Biochemist: The target is a bacterial anti-sigma factor antagonist: MQVQLEAYGHWQVIRVSGQIDSKTVGELRDFIDTELKPSQPVALELTDVPFMSSAGLRTLLTLQRKTQDMGVDLVLIGVADDIADTMKVTGFYQFFTVYDSLQAIPGA

The starting binder is an antibody Fv: VH: QITLKESGPTLVKPTQTLTLTCTVSGFSLTSYVVHWIRQPPGKALEWLGVITALDYKNYNAAFMSRLTITKDNSKNQVVLTMNNMDPVDTATYYCARLLEPGDAFDYWGQGTLVTVSS VL: DIQMTQSPSSLSASVGDRVTITCKASQDIDYLLAWYQQKPGKAPKLLIYDASTRATGVPDRFSGSGYGTDFTFTISSLQPEDIATYFCQQYFTARYTFGQGTKLEIK

Backbone model:
Amino acid sequence: MQVQLEAYGHWQVIRVSGQIDSKTVGELRDFIDTELKPSQPVALELTDVPFMSSAGLRTLLTLQRKTQDMGVDLVLIGVADDIADTMKVTGFYQFFTVYDSLQAIPGA
Amino acid sequence: QITLKESGPTLVKPTQTLTLTCTVSGFSLTSYVVHWIRQPPGKALEWLGVITALDYKNYNAAFMSRLTITKDNSKNQVVLTMNNMDPVDTATYYCARLLEPGDAFDYWGQGTLVTVSS
Amino acid sequence: DIQMTQSPSSLSASVGDRVTITCKASQDIDYLLAWYQQKPGKAPKLLIYDASTRATGVPDRFSGSGYGTDFTFTISSLQPEDIATYFCQQYFTARYTFGQGTKLEIK
Repeated sequence: MQVQLEAYGHWQVIRVSGQIDSKTVGELRDFIDTELKPSQPVALELTDVPFMSSAGLRTLLTLQRKTQDMGVDLVLIGVADDIADTMKVTGFYQFFTVYDSLQAIPGA
Repeated sequence: QITLKESGPTLVKPTQTLTLTCTVSGFSLTSYVVHWIRQPPGKALEWLGVITALDYKNYNAAFMSRLTITKDNSKNQVVLTMNNMDPVDTATYYCARLLEPGDAFDYWGQGTLVTVSS
Repeated sequence: DIQMTQSPSSLSASVGDRVTITCKASQDIDYLLAWYQQKPGKAPKLLIYDASTRATGVPDRFSGSGYGTDFTFTISSLQPEDIATYFCQQYFTARYTFGQGTKLEIK
């Protein structure tokens, strides 16, 4: 897994490449905890993520709830169709805001 | 108390259409999803499909040409329709719900045995 | 699809015996594995999820372990009411697959 921090307007963009599962999601969580400004919105750029396990999705949901409790938006960008279908089947999809691209974010 | 109950015919002739209803209680179909799973006699369980809270449908590819799942949130019902039934489709049909998102199935209906024969 | 292979397919044991059933996945499924008990004519009952976590109300004699591809389910001291078929299920992918089951009988 590779993780990079980018900016897009006032969004903190986390670009992720590689699989998100129980073995890799800890790196992403640690990156978010150490590198992000706590009061700015976060976009997870997932275009280069080919797979997410339920363990990975559980951790992302925990992150989403944490940012929601802080009043900070978290959005997902470029989720592959098969991953979105997995999210729907497993009951995760309704908890996330998903856009096809950074440019699709309203007011960005 | 969370409950699920399957109802419908127990005997179907080959080529006919099966319709089963899962009636749920203790949770809302606007918040939770209900899956259909079947078990042929003496064989492993087979996941059939789901309709999600936002009306997205996802079906096992082996059945998708003849399978339809619909729901009515106000009646707490999820309906399975399977066309062109064959004796190999003889099975106990269950509706089930996940414990939590991404978890295993903890809430099952009692099941209904559907026999397909002349 | 991820194949779940259980062994043995059946076994016979005495009350008080330690019983072990294994489940092997055709690929790495992390810890995303459940064990179910199914008595004749009844719906499956969830015993263990996430490989090792007991579901609510499940007695201490039931346990699970494993990670990756190899998983073990154990009944520490077999009771008469434990006569059932036991099977595993992976939920690493949303294309859920189940083991064929292990039929447990008491001598």

Where do they meet?

Structural biologist: All structures and outcomes here are computed predictions, untested by experiment. Numbering is sequential along each chain. I call binder residues heavy or light; the rest are the target's.

The site is mostly helical. The heavy chain covers K88 to F95, with heavy P101 against G91, F92 and F95. The light chain meets loop residues S22 and K23 and the stretch from S53 to A55. Heavy D103 and light D50 both form salt bridges with target R58. Each mutant is compared with the best design so far, the template.

Biochemist: Light D30, in CDR-L1, hydrogen-bonds to S22. True or false: light D30→E changes predicted binding very little.

Structural biologist: False; predicted binding improves, and this becomes the template. Glutamate keeps that bond, rests against S22, and adds hydrogen bonds to the S22 backbone and to S53. Its extra reach probably outweighs the cost of approaching negatively charged D21.

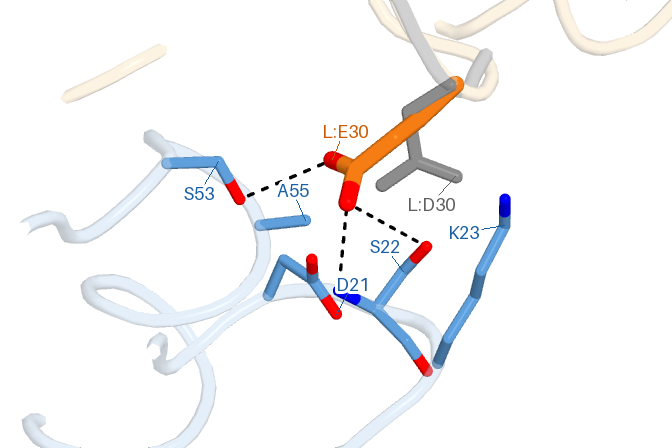
Light D30→E near S22, D21 and S53, with the old side chain gray, the new one orange and target residues blue. These views use one predicted model apiece and draw its polar contacts as dashes; the discussion ignores those that don't recur across predictions.

Biochemist: Light A94, in CDR-L3, sits against T86 and V89. Is light A94→P a favourable change?

Structural biologist: Yes, it is predicted to be favourable, and it is kept. Proline contacts T90 instead. Heavy L54 now meets Q94 and heavy E100 pairs with R65, while heavy V50, T52 and L98 lose contacts along K88 to T90. Proline may stiffen the loop and shift how the antibody sits.

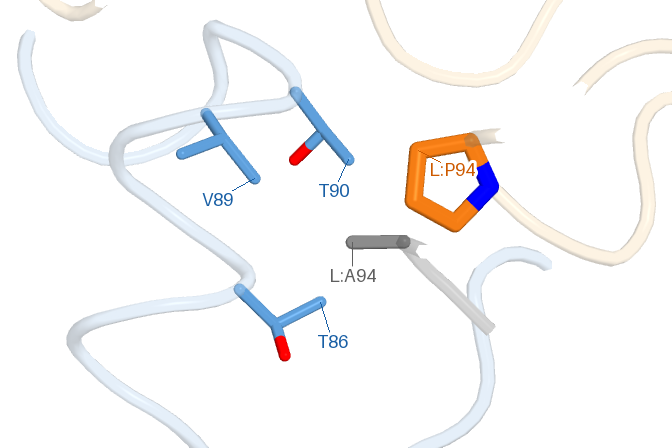
Light A94→P with target T86, V89 and T90.

Biochemist: Heavy P101, in CDR-H3, nestles among L61, G91, F92 and F95. True or false: with heavy P101→M, the antibody no longer binds as well as the template.

Structural biologist: True, it is predicted to bind far less well, so proline stays. No reliable bound arrangement emerges. The compact ring probably both fits this hydrophobic patch and shapes the loop in a way flexible methionine cannot.

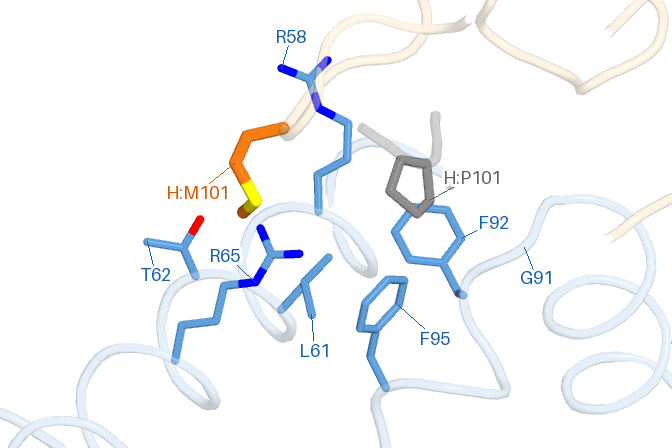
Heavy P101→M laid onto the template's pose, with target L61, G91, F92 and F95.

Biochemist: Heavy L54, in CDR-H2, touches Q94. True or false: heavy L54→Q would outperform the template.

Structural biologist: False, the two are predicted to tie, and the template stands. Glutamine lies against Y93. Neighbouring residues gain contacts with D85, K88 and V89, but the R65 salt bridge and light P94's contact with T90 disappear. The gains and losses may cancel.

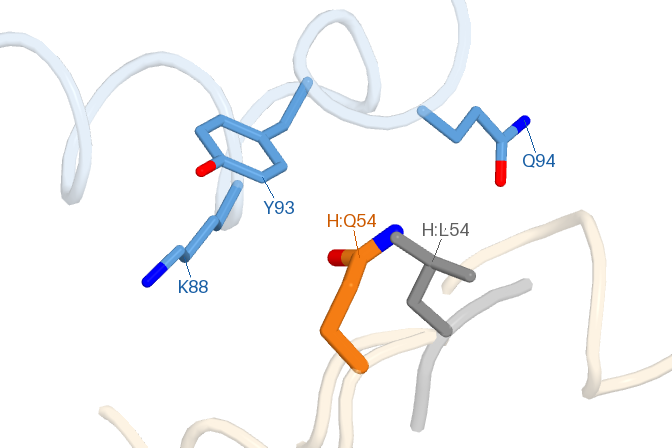
Heavy L54→Q with target K88, Y93 and Q94.

Biochemist: Take heavy L54→H/light E30→L. The old leucine touches Q94; the glutamate sits against S22, near D21, and hydrogen-bonds to S53. Better binder or worse?

Structural biologist: A far worse binder in the prediction, so neither mutation is kept. The model cannot place it with confidence. Leucine cannot make light E30's side-chain hydrogen bond, which is a plausible cause, though the histidine may contribute.

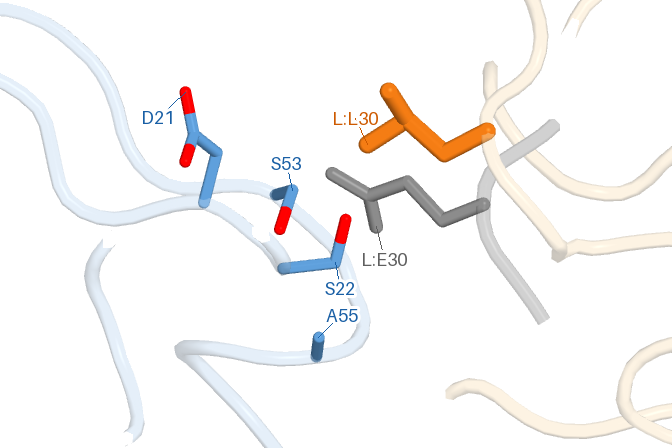
Light E30→L with target D21, S22 and S53.

Biochemist: Light E30→A/light D50→Y replaces that same glutamate and the CDR-L2 aspartate paired with target R58. Does it tighten or loosen the modelled complex?

Structural biologist: It loosens the modelled complex greatly, and the template is unchanged. There is no trustworthy structure to inspect. Removing both carboxylates probably costs hydrogen bonding and a salt bridge, but I cannot divide the effect between them.

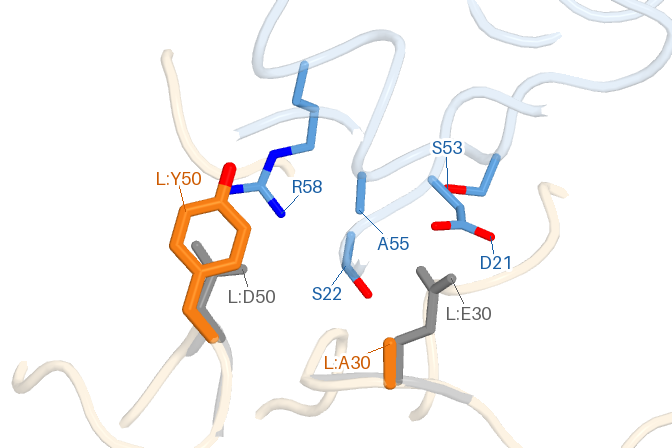
Light E30→A/light D50→Y laid onto the template's pose, with target S22, S53 and R58.

Biochemist: Heavy N58, in CDR-H2, rests on V89. True or false: heavy N58→K makes little difference to binding.

Structural biologist: True in the prediction, so it is not carried forward. Lysine still touches V89, perhaps because its aliphatic stem serves equally well. Heavy V50 gains contact with V89, light F92 meets F51, and heavy G102 makes a backbone hydrogen bond with T90, while light P94 leaves T90.

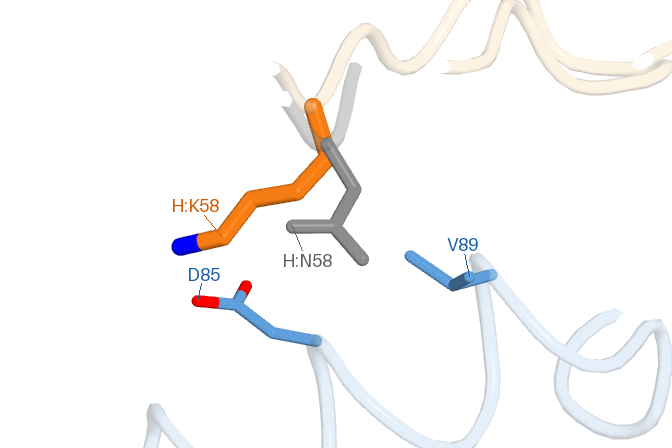
Heavy N58→K with target D85 and V89, the template laid onto the mutant's pose.

Biochemist: Heavy S31, in CDR-H1, only grazes Q94 and F95, and heavy L99, in CDR-H3, has no consistent target contact. Is heavy S31→R/heavy L99→F favourable?

Structural biologist: It is predicted to be neutral, and the template stays. Arginine hydrogen-bonds to Q94 through its backbone but brings positive charge near R65, possibly offsetting the gain. The phenylalanine finds no lasting partner on the target.

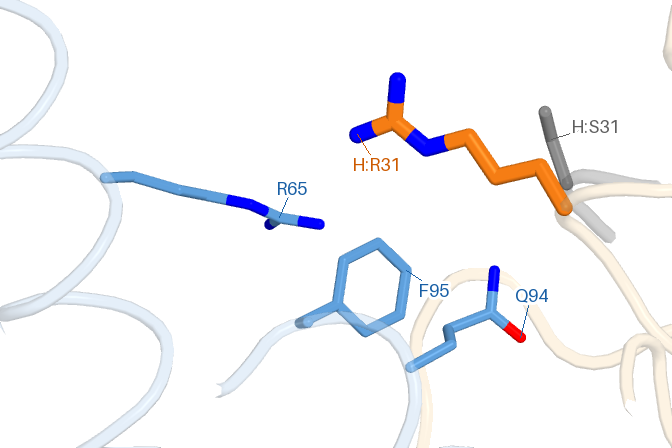
Heavy S31→R with target R65, Q94 and F95.

Biochemist: In CDR-L1, light Y31 lies against S22 and A55, and light L32 against S54. True or false: light Y31→D/light L32→S binds less well than the template.

Structural biologist: True, predicted binding is far weaker, and both mutations are dropped. The mutant has no dependable placement. Small polar side chains probably give up the packing here, although either mutation could dominate.

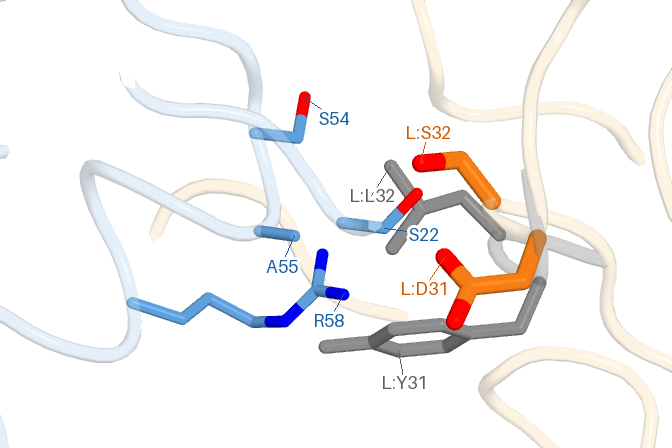
Light Y31→D/light L32→S with target S22, S54, A55 and R58.

Biochemist: Heavy Y56, in CDR-H2, leans on K88. True or false: heavy Y56→E would outperform the template.

Structural biologist: False, the prediction is a tie, so tyrosine remains. Glutamate keeps the K88 contact and adds a salt bridge to it. Heavy T52 shifts from V89 to K88, heavy L54 shifts from Q94 to Y93, and heavy L98 meets T90. Heavy E100 loses R65, so one salt bridge may simply replace another.

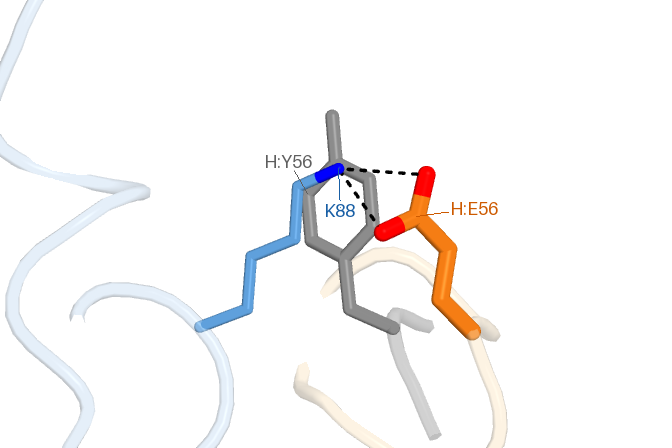
Heavy Y56→E with target K88, the template laid onto the mutant's pose.

Biochemist: In CDR-L3, light F92 just brushes S53 and S54, and light R95 has no persistent target contact. Does light F92→N/light R95→Y make a better or a worse binder?

Structural biologist: A better binder, as computed, and both mutations join the template. Asparagine's backbone hydrogen-bonds to S54, and light L32 gains contact with target R58. The tyrosine makes no stable contact. The loop may settle more comfortably, but neither mutation can be credited alone.

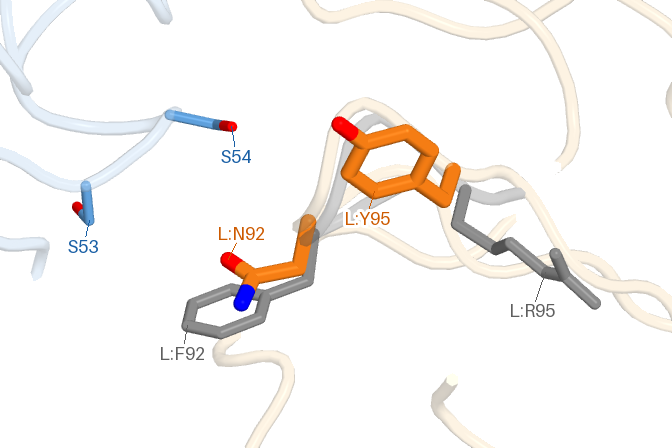
Light F92→N/light R95→Y with target S53 and S54.

Biochemist: Heavy V33, in CDR-H1, has no regular contact with the target. Does heavy V33→S tighten or loosen the modelled complex?

Structural biologist: It tightens the modelled complex and is carried forward. Serine only skims G91, while heavy Y56 gains V89 and light P94 loses T90. Those contacts do not clearly explain the gain; a smaller side chain may ease the approach.

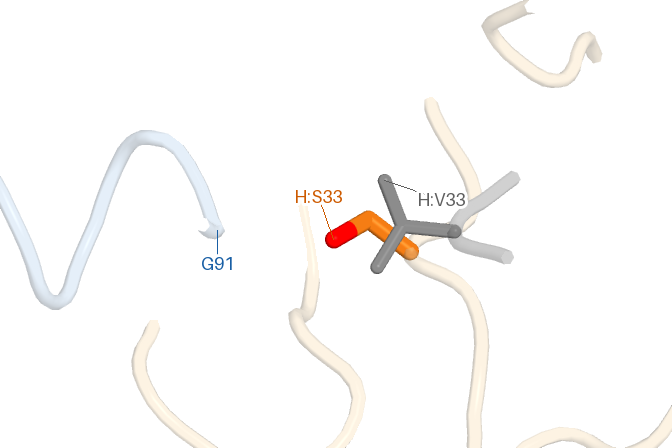
Heavy V33→S with target G91.

Biochemist: Heavy S31 now hydrogen-bonds to Q94 through its backbone, and heavy Y56 covers K88 and V89. True or false: heavy S31→G/heavy Y56→R changes binding very little.

Structural biologist: False; predicted binding deteriorates sharply, and the template holds. No convincing complex emerges. Arginine may be repelled by K88, where glutamate is tolerated, and glycine may make CDR-H1 too flexible. The pair does not separate these possibilities.

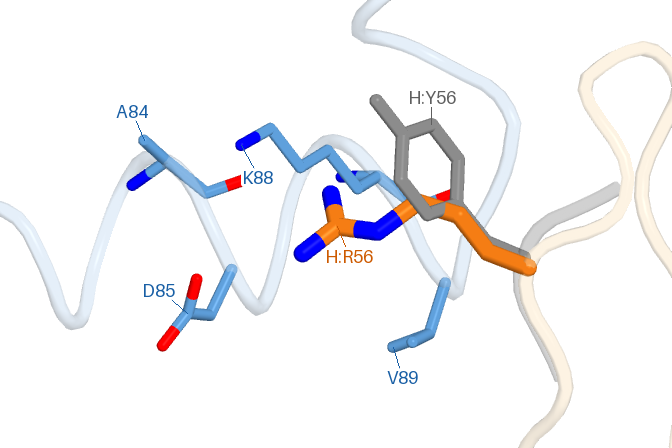
Heavy Y56→R laid onto the template's pose, with target D85, K88 and V89.

Biochemist: Heavy N58 touches V89, and light L32 touches target S54, A55 and R58. Is heavy N58→R/light L32→Y a favourable change?

Structural biologist: No, it is predicted to be strongly unfavourable and is set aside. Both new residues keep those contacts; arginine adds a salt bridge with D85, and tyrosine a hydrogen bond to the A55 backbone. Light P94 gains V89, but heavy Y56 loses it and light Y31 loses A55. The larger side chains may displace their neighbours, though the contacts hardly explain so large a drop.

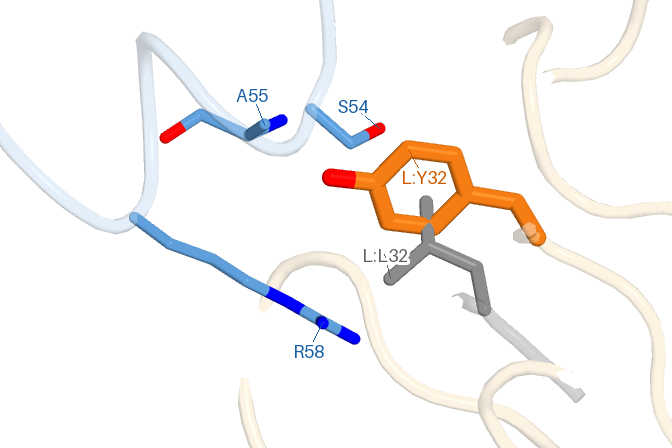
Light L32→Y with target S54, A55 and R58.

Biochemist: Heavy S33 skims G91, and light D28, in CDR-L1, scarcely reaches K23. True or false: heavy S33→H/light D28→E no longer binds as well as the template.

Structural biologist: True, it is expected to bind far less well, so neither is kept. Histidine presses against G91, glutamate has no sustained target contact, and heavy Y56 loses V89. Crowding at heavy position 33 would fit serine's advantage over valine, but the light mutation may also matter.

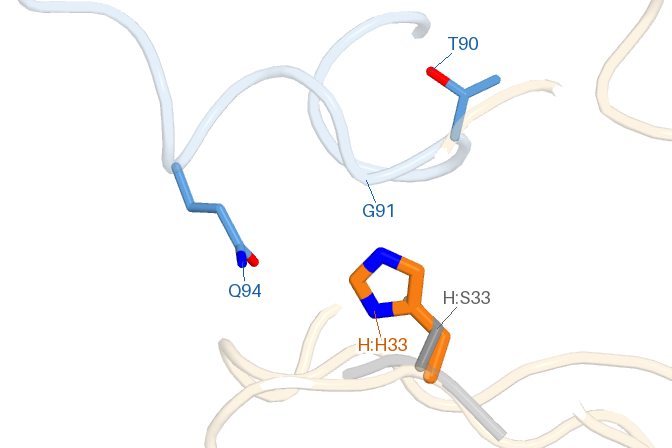
Heavy S33→H with target T90, G91 and Q94.

Biochemist: Which design is best overall?

Structural biologist: The one carrying heavy V33→S/light D30→E/light F92→N/light A94→P/light R95→Y. It is predicted to bind far better than the start, with moderate confidence in its modelled interface. Its sequence is: VH: QITLKESGPTLVKPTQTLTLTCTVSGFSLTSYSVHWIRQPPGKALEWLGVITALDYKNYNAAFMSRLTITKDNSKNQVVLTMNNMDPVDTATYYCARLLEPGDAFDYWGQGTLVTVSS VL: DIQMTQSPSSLSASVGDRVTITCKASQDIEYLLAWYQQKPGKAPKLLIYDASTRATGVPDRFSGSGYGTDFTFTISSLQPEDIATYFCQQYNTPYYTFGQGTKLEIK

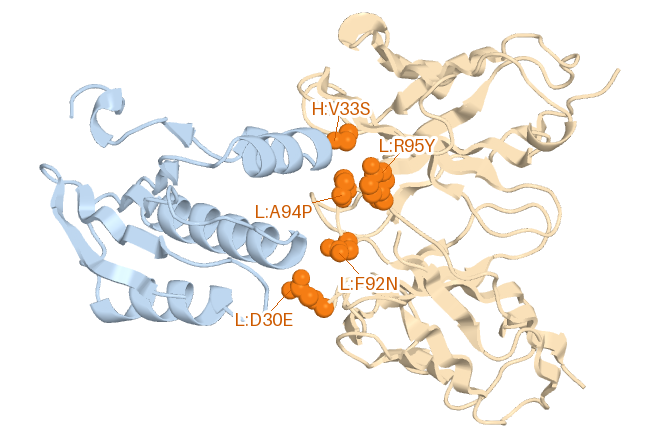
The whole final complex, with the target pale blue, the binder pale orange and side chains that differ from the start as orange spheres.

Biochemist: What does this target want from a binder?

Structural biologist: The predictions favour proline at heavy 101 against L61, G91, F92 and F95, and glutamate at light 30 reaching S22 and S53. The best design also meets the target's arginines with acids: heavy D103 and light D50 at R58, and heavy E100 at R65. Light Y31 and light L32 supply packing around A55, while CDR-H2 covers K88 and V89. At positions with little direct contact, the predictions favour a small serine at heavy 33, proline at light 94, and light N92 together with light Y95.

They argue against methionine at heavy 101. Less certainly, because the mutations come in pairs, they discourage removing the acids at light 30 and 50, shrinking light 31 and 32, adding bulk at light 32 or heavy 33, and putting positive charge beside K88. Heavy Q54, heavy E56 and heavy K58 are each tolerated, but an extra salt bridge alone does not ensure better predicted binding.